Mutating a minibinder against a YHS domain-containing protein

The target is a YHS domain-containing protein from Algisphaera agarilytica.

Target sequence: MTAPQALSQADGNVDKNGVAIKGYDPVAYFPDHGGEATKGKKDITAEYNGAVYRFASEANRDVFLSDPEAYAPAYGGWCAYAMADGKPVTVDPKRFEVHDGRLFLFYRDWFTDTLKPWQKDRDTLRDRADRAWSEIVEESEG

Starting binder sequence: DKELKEEFGKLLKENENKPPTEEIVQAFRELREKFKKRGLNTFPIEFQIKMLREEIARQEAQQ

Predicted complex (target, then binder):
Amino acid sequence: MTAPQALSQADGNVDKNGVAIKGYDPVAYFPDHGGEATKGKKDITAEYNGAVYRFASEANRDVFLSDPEAYAPAYGGWCAYAMADGKPVTVDPKRFEVHDGRLFLFYRDWFTDTLKPWQKDRDTLRDRADRAWSEIVEESEG
Amino acid sequence: DKELKEEFGKLLKENENKPPTEEIVQAFRELREKFKKRGLNTFPIEFQIKMLREEIARQEAQQ
């Protein structure tokens, strides 16, 4: 088994400056840390797997640094629903789900909300997305 | 392109309360091709096509 999902940044959803999650704080999504999509500050950052994460507080950055794999978004920050079909699709950082300790992000625009069909078939779609993401990471490293 | 995005919104509204049919799916496919030619993000249209196809299949399985 290759070094799965947590290690490849080349395939992640980052902006031109390498910033993940459009600058939203990855820790703040988790219930113990607020449970809300929260913008990070430009000057409170950490780098993990080649992506720059911003945080709303130094406390949240410290939490992230203690276990980055636990708080980084699944699938490099790409839409979880679309990743079930192997497609790296951008997200609305305000559309999310924390489930079984994992942060998932979703595409949403005025016409489209992928979180809804995800929740109707979560286990199947997650297994497919996990496999698809693992293949993407393996191919870019290989 | 604002015009094509407005066309998408109009197509969604015109069909939001209708049973899904292959004719509706085809209308979205034709719009998807216009988006492709303009280099626009087709994911929202692909999503609609997928949802419609799944509902058609679900209705057929109930027969």
């Amino acid at each position: 088994m290759t070094a799965p999902q947590a290690l490849s940044q080349a395939d992640g959803n980052v902006d031109k400056n390498g910033v993940a999650i459009k600058g939203y704080d990855p820790v703040a999504y988790f219930p113990d840390h607020g449970g809300e999509a929260t913008k990070g500050k430009k000057d409170i950052t950490a780098e993990y797997n080649g992506a720059v994460y911003r945080f709303a507080s130094e406390a949240n950055r410290d939490v992230f640094l203690s276990d980055p794999e636990a708080y980084a978004p699944a699938y490099g920050g790409w839409c979880a629903y679309a990743m079930a079909d192997g497609k790296p699709v951008t997200v609305d950082p305000k559309r999310f789900e924390v489930h079984d300790g994992r942060l998932f992000l979703f595409y949403r625009d005025w016409f489209t909300d992928t979180l809804k069909p995800w929740q109707k078939d979560r286990d199947t779609l997650r297994d497919r997305a996990d496999r698809a993401w693992s293949e993407i990471v393996e191919e870019s490293e290989g | 392109d604002k015009e094509l995005k407005e066309e998408f919104g109009k197509l969604l509204k015109e069909n939001e309360n209708k049973p899904p049919t292959e004719e509706i799916v085809q209308a979205f496919r034709e719009l998807r091709e216009k988006f492709k030619k303009r280099g626009l993000n087709t994911f929202p249209i692909e999503f609609q096509i997928k949802m419609l196809r799944e509902e058609i299949a679900r209705q057929e399985a109930q027969q």

Every structure here is a prediction, and every statement about binding is inferred from those structures rather than measured.

1. Problem: The template, meaning the best binder so far, is initially the starting design. Its P44, in helix 3, rests against target Y107. What does the mutation P44G do? Solution: Predicted affinity is lower, and the template stays. The variant has no reliable pose, so new contacts cannot be read. Losing the proline ring may cost packing and rigidity in this version of the binder.

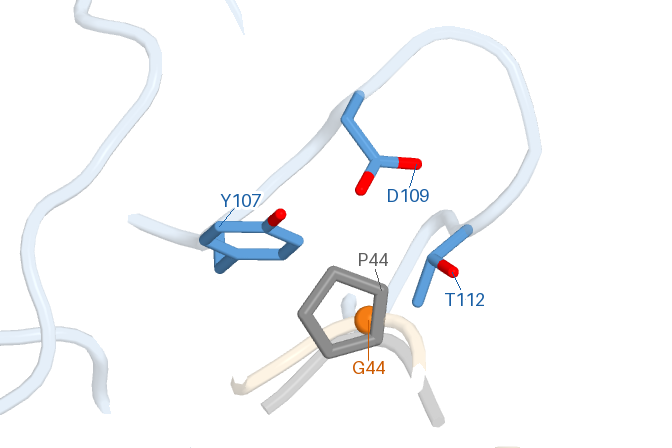
P44G is shown near target Y107, D109 and T112, with the old side chain gray, the new residue orange and target residues blue. The close-ups each come from a single predicted structure, whose polar contacts are dashed; the text counts only contacts that most of the models share.

2. Problem: Binder L12, in helix 1, touches target F111, while F47, in helix 3, lies against target Y81, T112, T114 and P117. How do L12Y and F47T fare together? Solution: The pair is expected to hurt and is dropped. The variant's placement is uncertain. Both mutations bring a hydroxyl to a hydrophobic contact, and threonine is much smaller than phenylalanine, but either could be responsible.

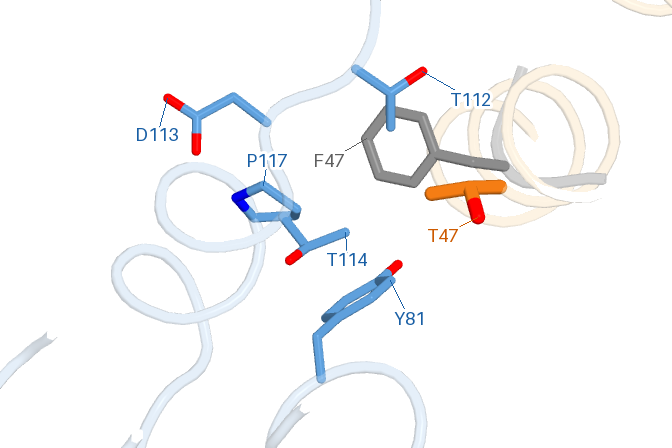
F47T is shown with target Y81, T112, D113, T114 and P117.

3. Problem: Binder F8 and L12 both meet the ring of target F111. What follows from F8H with L12K? Solution: This variant ranks far lower, leaving the template unchanged. It finds no dependable pose. A likely reason is that polar histidine and charged lysine together make a poor cover for an aromatic ring.

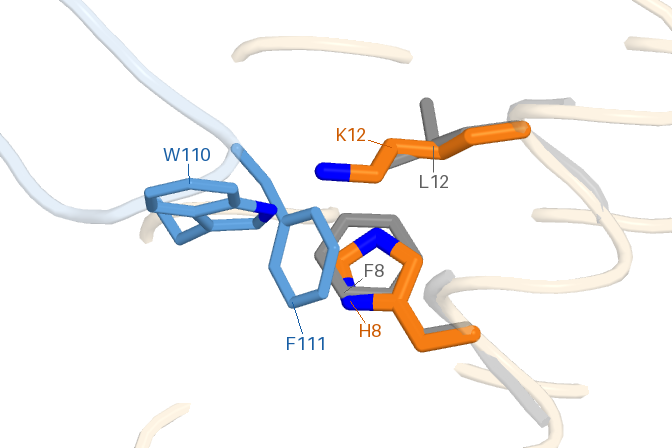
L12K and F8H, laid onto the earlier design's pose, appear beside target W110 and F111.

4. Problem: Binder L12 contacts target F111. K50, in helix 3, packs against and hydrogen-bonds to target Y81, and forms a salt bridge with target D85 near the like-charged R128. What is the effect of L12R plus K50M? Solution: The combination is predicted to be severely damaging and is discarded. No trustworthy pose emerges. Methionine cannot make the salt bridge and arginine brings charge to a nonpolar contact, so both are plausible causes.

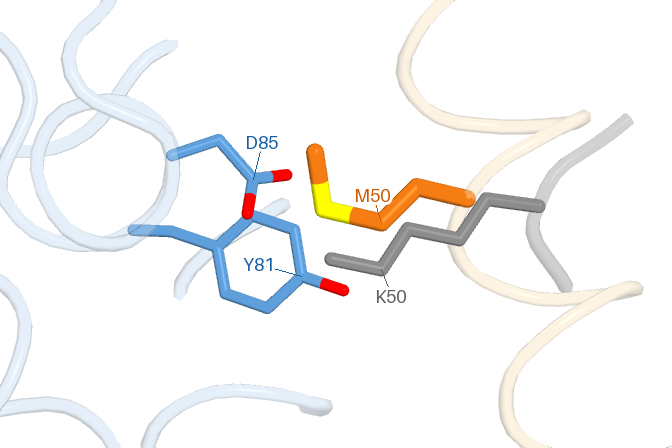
K50M is shown with target Y81 and D85.

5. Problem: Binder F8 sits against target F111, and P44 against target Y107. How does the design respond to F8W and P44Y? Solution: It comes out far behind in the prediction, so the template holds. The complex is too uncertain to show contacts. Both side chains grow, and crowding at either site could keep the helices from seating.

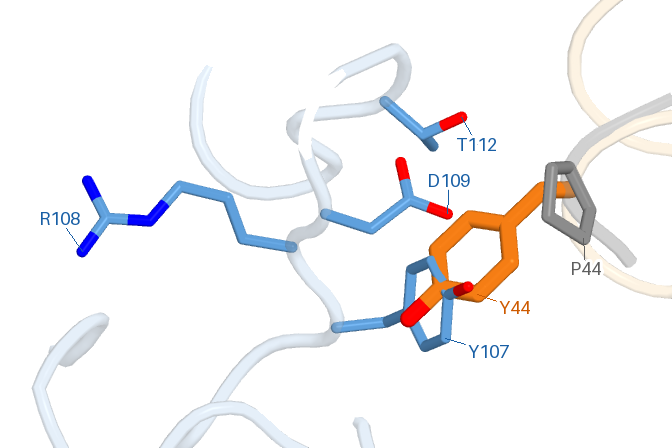
P44Y, laid onto the earlier design's pose, appears with target Y107, R108, D109 and T112.

6. Problem: Binder F43, in helix 3, fits against target A82, V89, Y107 and T114. What does F43Y do? Solution: It is predicted to be advantageous, and Y43 enters the template. Tyrosine touches the same target residues, so the contacts do not explain the gain. Perhaps the ring preserves the packing while the hydroxyl suits a partly exposed edge.

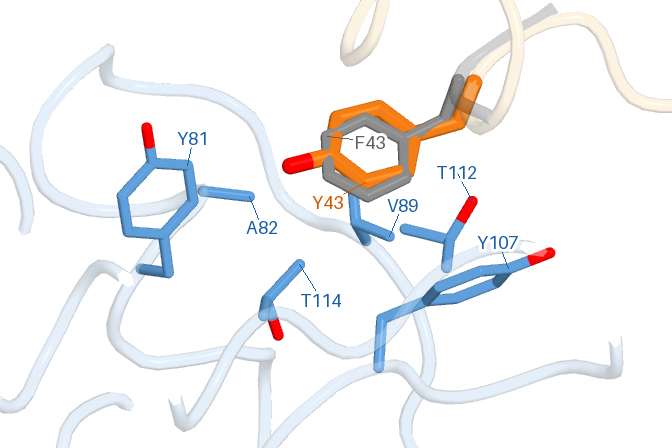
F43Y is shown among target Y81, A82, V89, Y107, T112 and T114.

7. Problem: Binder L12 meets target F111, and Y43 covers target A82, V89, Y107 and T114. What happens with L12K and Y43R? Solution: Predicted affinity is much lower, and neither mutation is kept. The binding mode is unresolved. Each puts a positive charge on a largely nonpolar surface, which probably costs packing and favorable contact with water, though their effects cannot be separated.

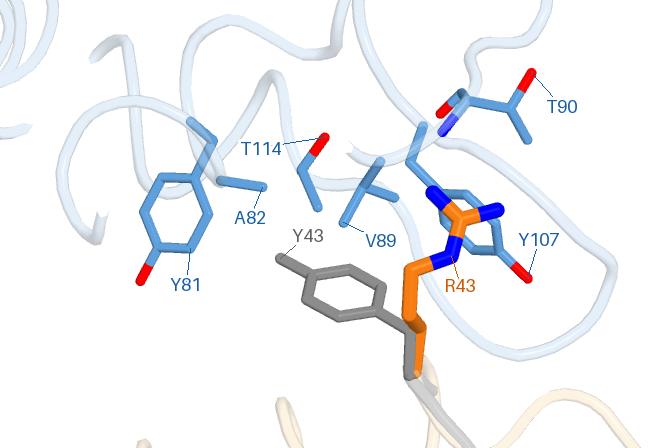
Y43R, laid onto the earlier design's pose, appears with target Y81, A82, V89, T90, Y107 and T114.

8. Problem: Binder F47 lies against target Y81, T112, T114 and P117. How does F47L compare with the template? Solution: It ranks far lower and is set aside. The variant cannot be placed with confidence. Leucine is still hydrophobic, so the trouble is probably shape: its forked tip may not fit where a flat ring does.

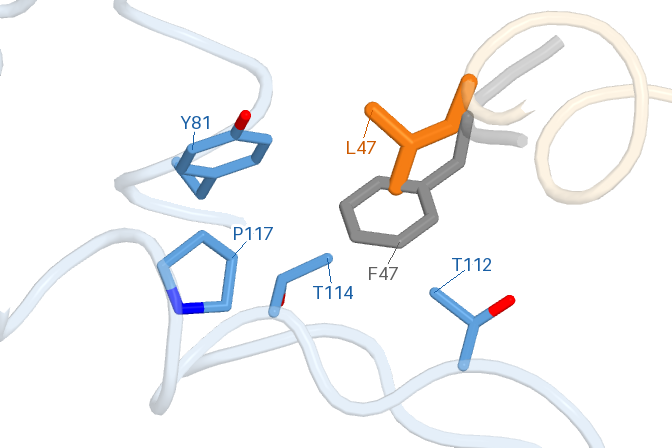
F47L is shown with target Y81, T112, T114 and P117.

9. Problem: Binder Y43 contacts target A82, V89, Y107 and T114, and P44 now touches target D109 as well as Y107. What comes of Y43I with P44Y? Solution: The pair is expected to hurt badly, and the template remains. There is no reliable pose to inspect. Both variants carrying Y44 fall far behind, which suggests little room there, but each has another mutation, here the loss of the ring at 43.

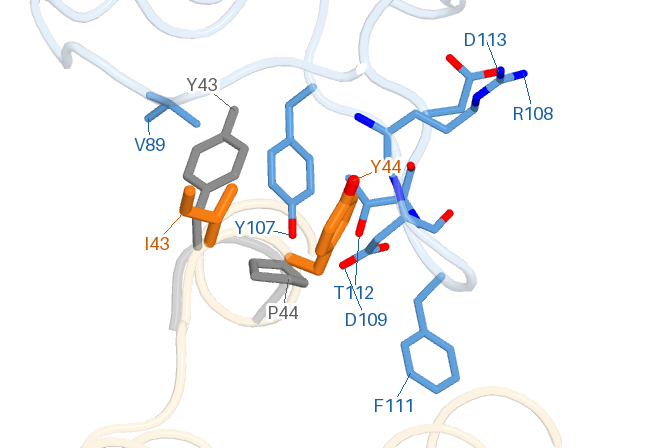
Y43I and P44Y, laid onto the earlier design's pose, appear with target V89, Y107, R108, D109, F111, T112 and D113.

10. Problem: Binder K50 forms a salt bridge with target D85, close to target R128. What does K50R do? Solution: It comes out behind in the prediction, so lysine stays. Arginine keeps both the salt bridge and the nearby like charge, leaving the loss unexplained by contacts. Its broader charged group may fit less comfortably.

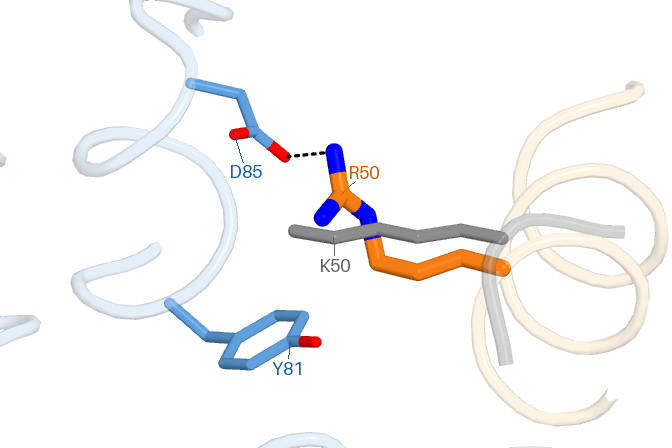
K50R is shown with target Y81 and D85.

11. Problem: In the template carrying Y43, binder P44 rests on target Y107 and D109. What is the effect of P44G here? Solution: Predicted affinity is higher, and G44 is carried forward. Glycine only grazes target Y107, D109 and T112. Elsewhere, binder K5 gains contact with target W110 and F111, while binder N41 loses its hydrogen bond to target Y107 and Y43 leaves target T114. The binder seems to settle differently without the proline ring. The same mutation ranked lower in step 1, with F43 alongside, so its value appears to depend on its neighbor.

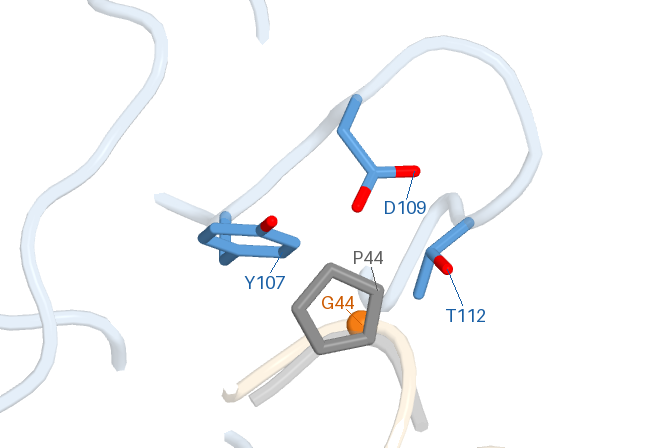
P44G is shown with target Y107, D109 and T112.

12. Problem: Binder F8 touches target F111, and F47 touches target Y81, T112, T114 and P117. How do F8L and F47V fare together? Solution: The variant ranks higher and becomes the template. L8 reaches both target W110 and F111, and V47 keeps the old contacts except P117. Binder L12 gains target W110, N41 recovers its hydrogen bond to target Y107, and the G44 backbone hydrogen-bonds to target T112, although K5 loses target F111. Smaller side chains may let the binder sit closer to the target loop, but neither mutation can be credited alone.

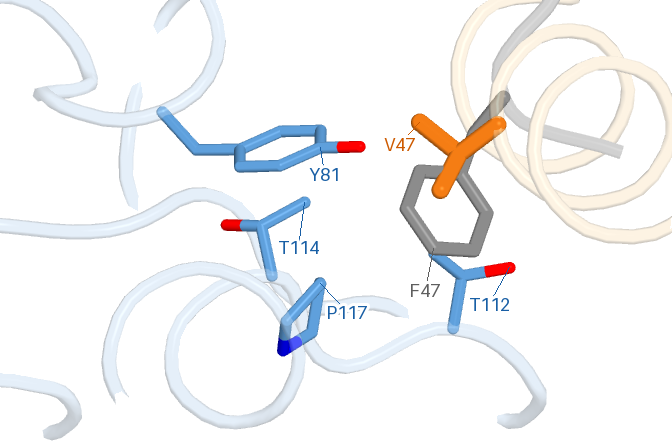
F47V is shown with target Y81, T112, T114 and P117.

13. Problem: Binder K5, in helix 1, leans on target W110. What does K5I do? Solution: It is predicted to be tolerated, ranking about level with the template, and is not adopted. Isoleucine also lies against W110. The contact probably relies on the carbon chain that both residues offer, with little need for the charge.

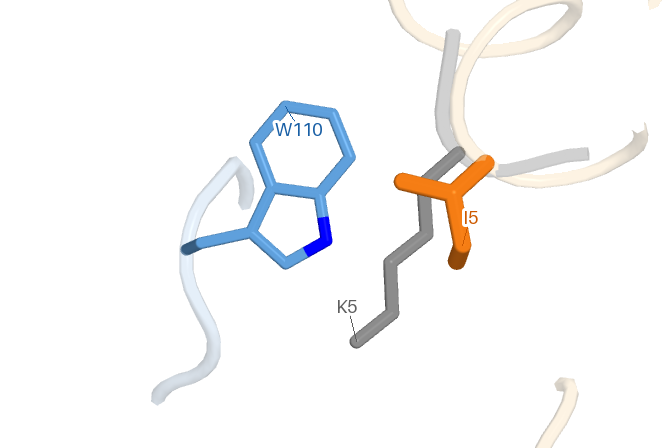
K5I is shown beside target W110.

14. Problem: Binder V47 sits against target Y81, T112 and T114. What follows from V47L? Solution: The mutation is predicted to be strongly damaging, so valine remains. Leucine touches only Y81. Hydrogen bonds disappear between binder N41 and target Y107, the binder G44 backbone and target T112, and binder Q48 and the target F111 backbone. Leucine branches farther from the backbone than valine and may prop helix 3 away from the loop. As in step 8, its shape seems ill suited to this site.

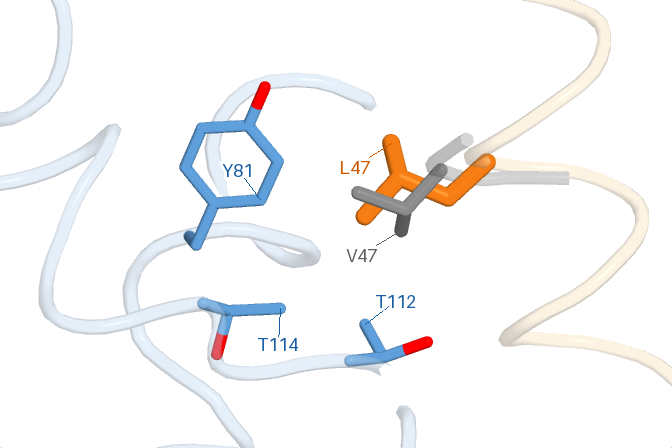
V47L is shown with target Y81, T112 and T114.

15. Problem: Binder K5 contacts target W110, while M51, in helix 3, no longer has a consistent target partner. What is the effect of K5V with M51L? Solution: The pair comes out ahead in the prediction and joins the template. V5 keeps the W110 contact, and L51 brushes target Y81 and P117. These modest changes do not clearly explain the gain. Less flexible side chains may help, but the contribution of each is unknown.

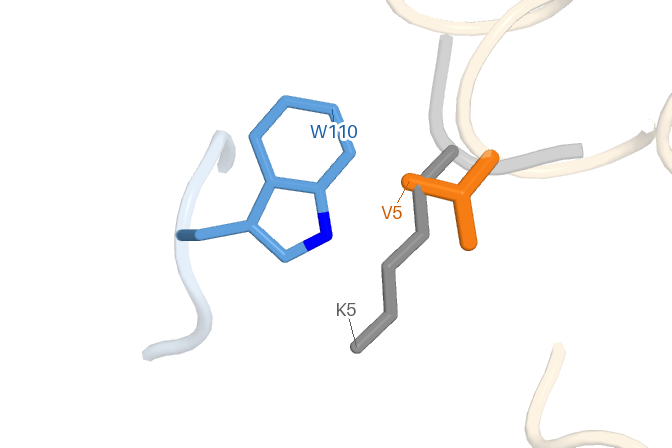
K5V is shown beside target W110.

16. Problem: Binder L8 meets target W110 and F111, and V47 meets target Y81, T112 and T114. How do L8I and V47F fare? Solution: Predicted affinity is far lower, and the template is retained. F47 adds target P117, but I8 and L12 both lose target W110, and binder N41 loses its hydrogen bond to target Y107. The larger ring, the changed branching at 8, or both may undo the close fit reached in step 12.

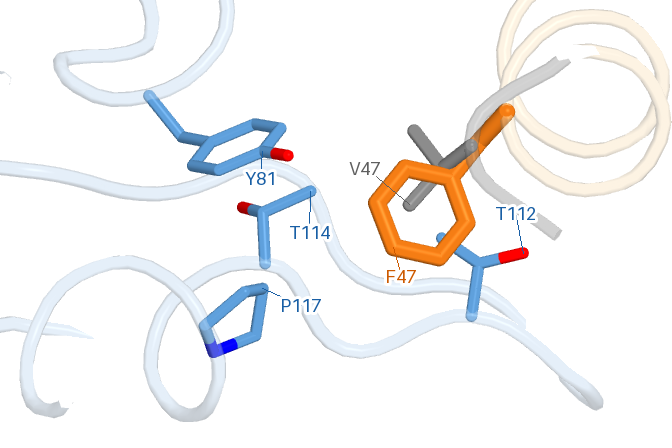
V47F is shown with target Y81, T112, T114 and P117.

The best design overall is the template from step 15, carrying K5V, F8L, F43Y, P44G, F47V and M51L. It ranks far higher than the start, and its interface is predicted with confidence.

Final binder sequence: DKELVEELGKLLKENENKPPTEEIVQAFRELREKFKKRGLNTYGIEVQIKLLREEIARQEAQQ

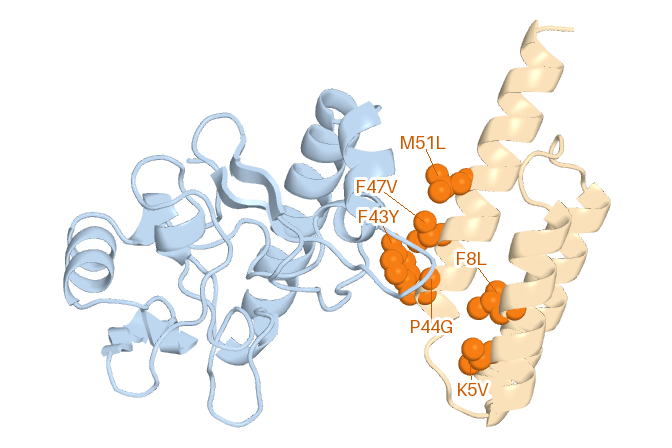
The whole final complex is shown with the target pale blue, the binder pale orange and side chains that differ from the start as orange spheres.

For this target, the predictions favor nonpolar side chains around its loop residues W110 and F111. Binder V5 covers W110, L8 and L12 reach both rings, and I45 adds to the packing on F111. Position 5 also accommodates lysine or isoleucine. Every variant with a polar or charged residue at 8 or 12 ranks lower, though always with more than one mutation.

In helix 3, the predictions favor tyrosine at 43 against target A82, V89 and Y107, glycine at 44 once that tyrosine is present, and compact valine at 47, paired with L8, against target Y81, T112 and T114. This arrangement accompanies hydrogen bonds from binder N41 to target Y107, from the G44 backbone to target T112, and from Q48 to target T112 and the F111 backbone. Salt bridges join binder E46 to target K87 and binder K50 to target D85, while L51 makes at most light contact.

The clearest predicted liabilities are leucine at 47 and arginine at 50. Paired mutations also caution against bulk at 44, losing the ring at 43 and removing the charge at 50.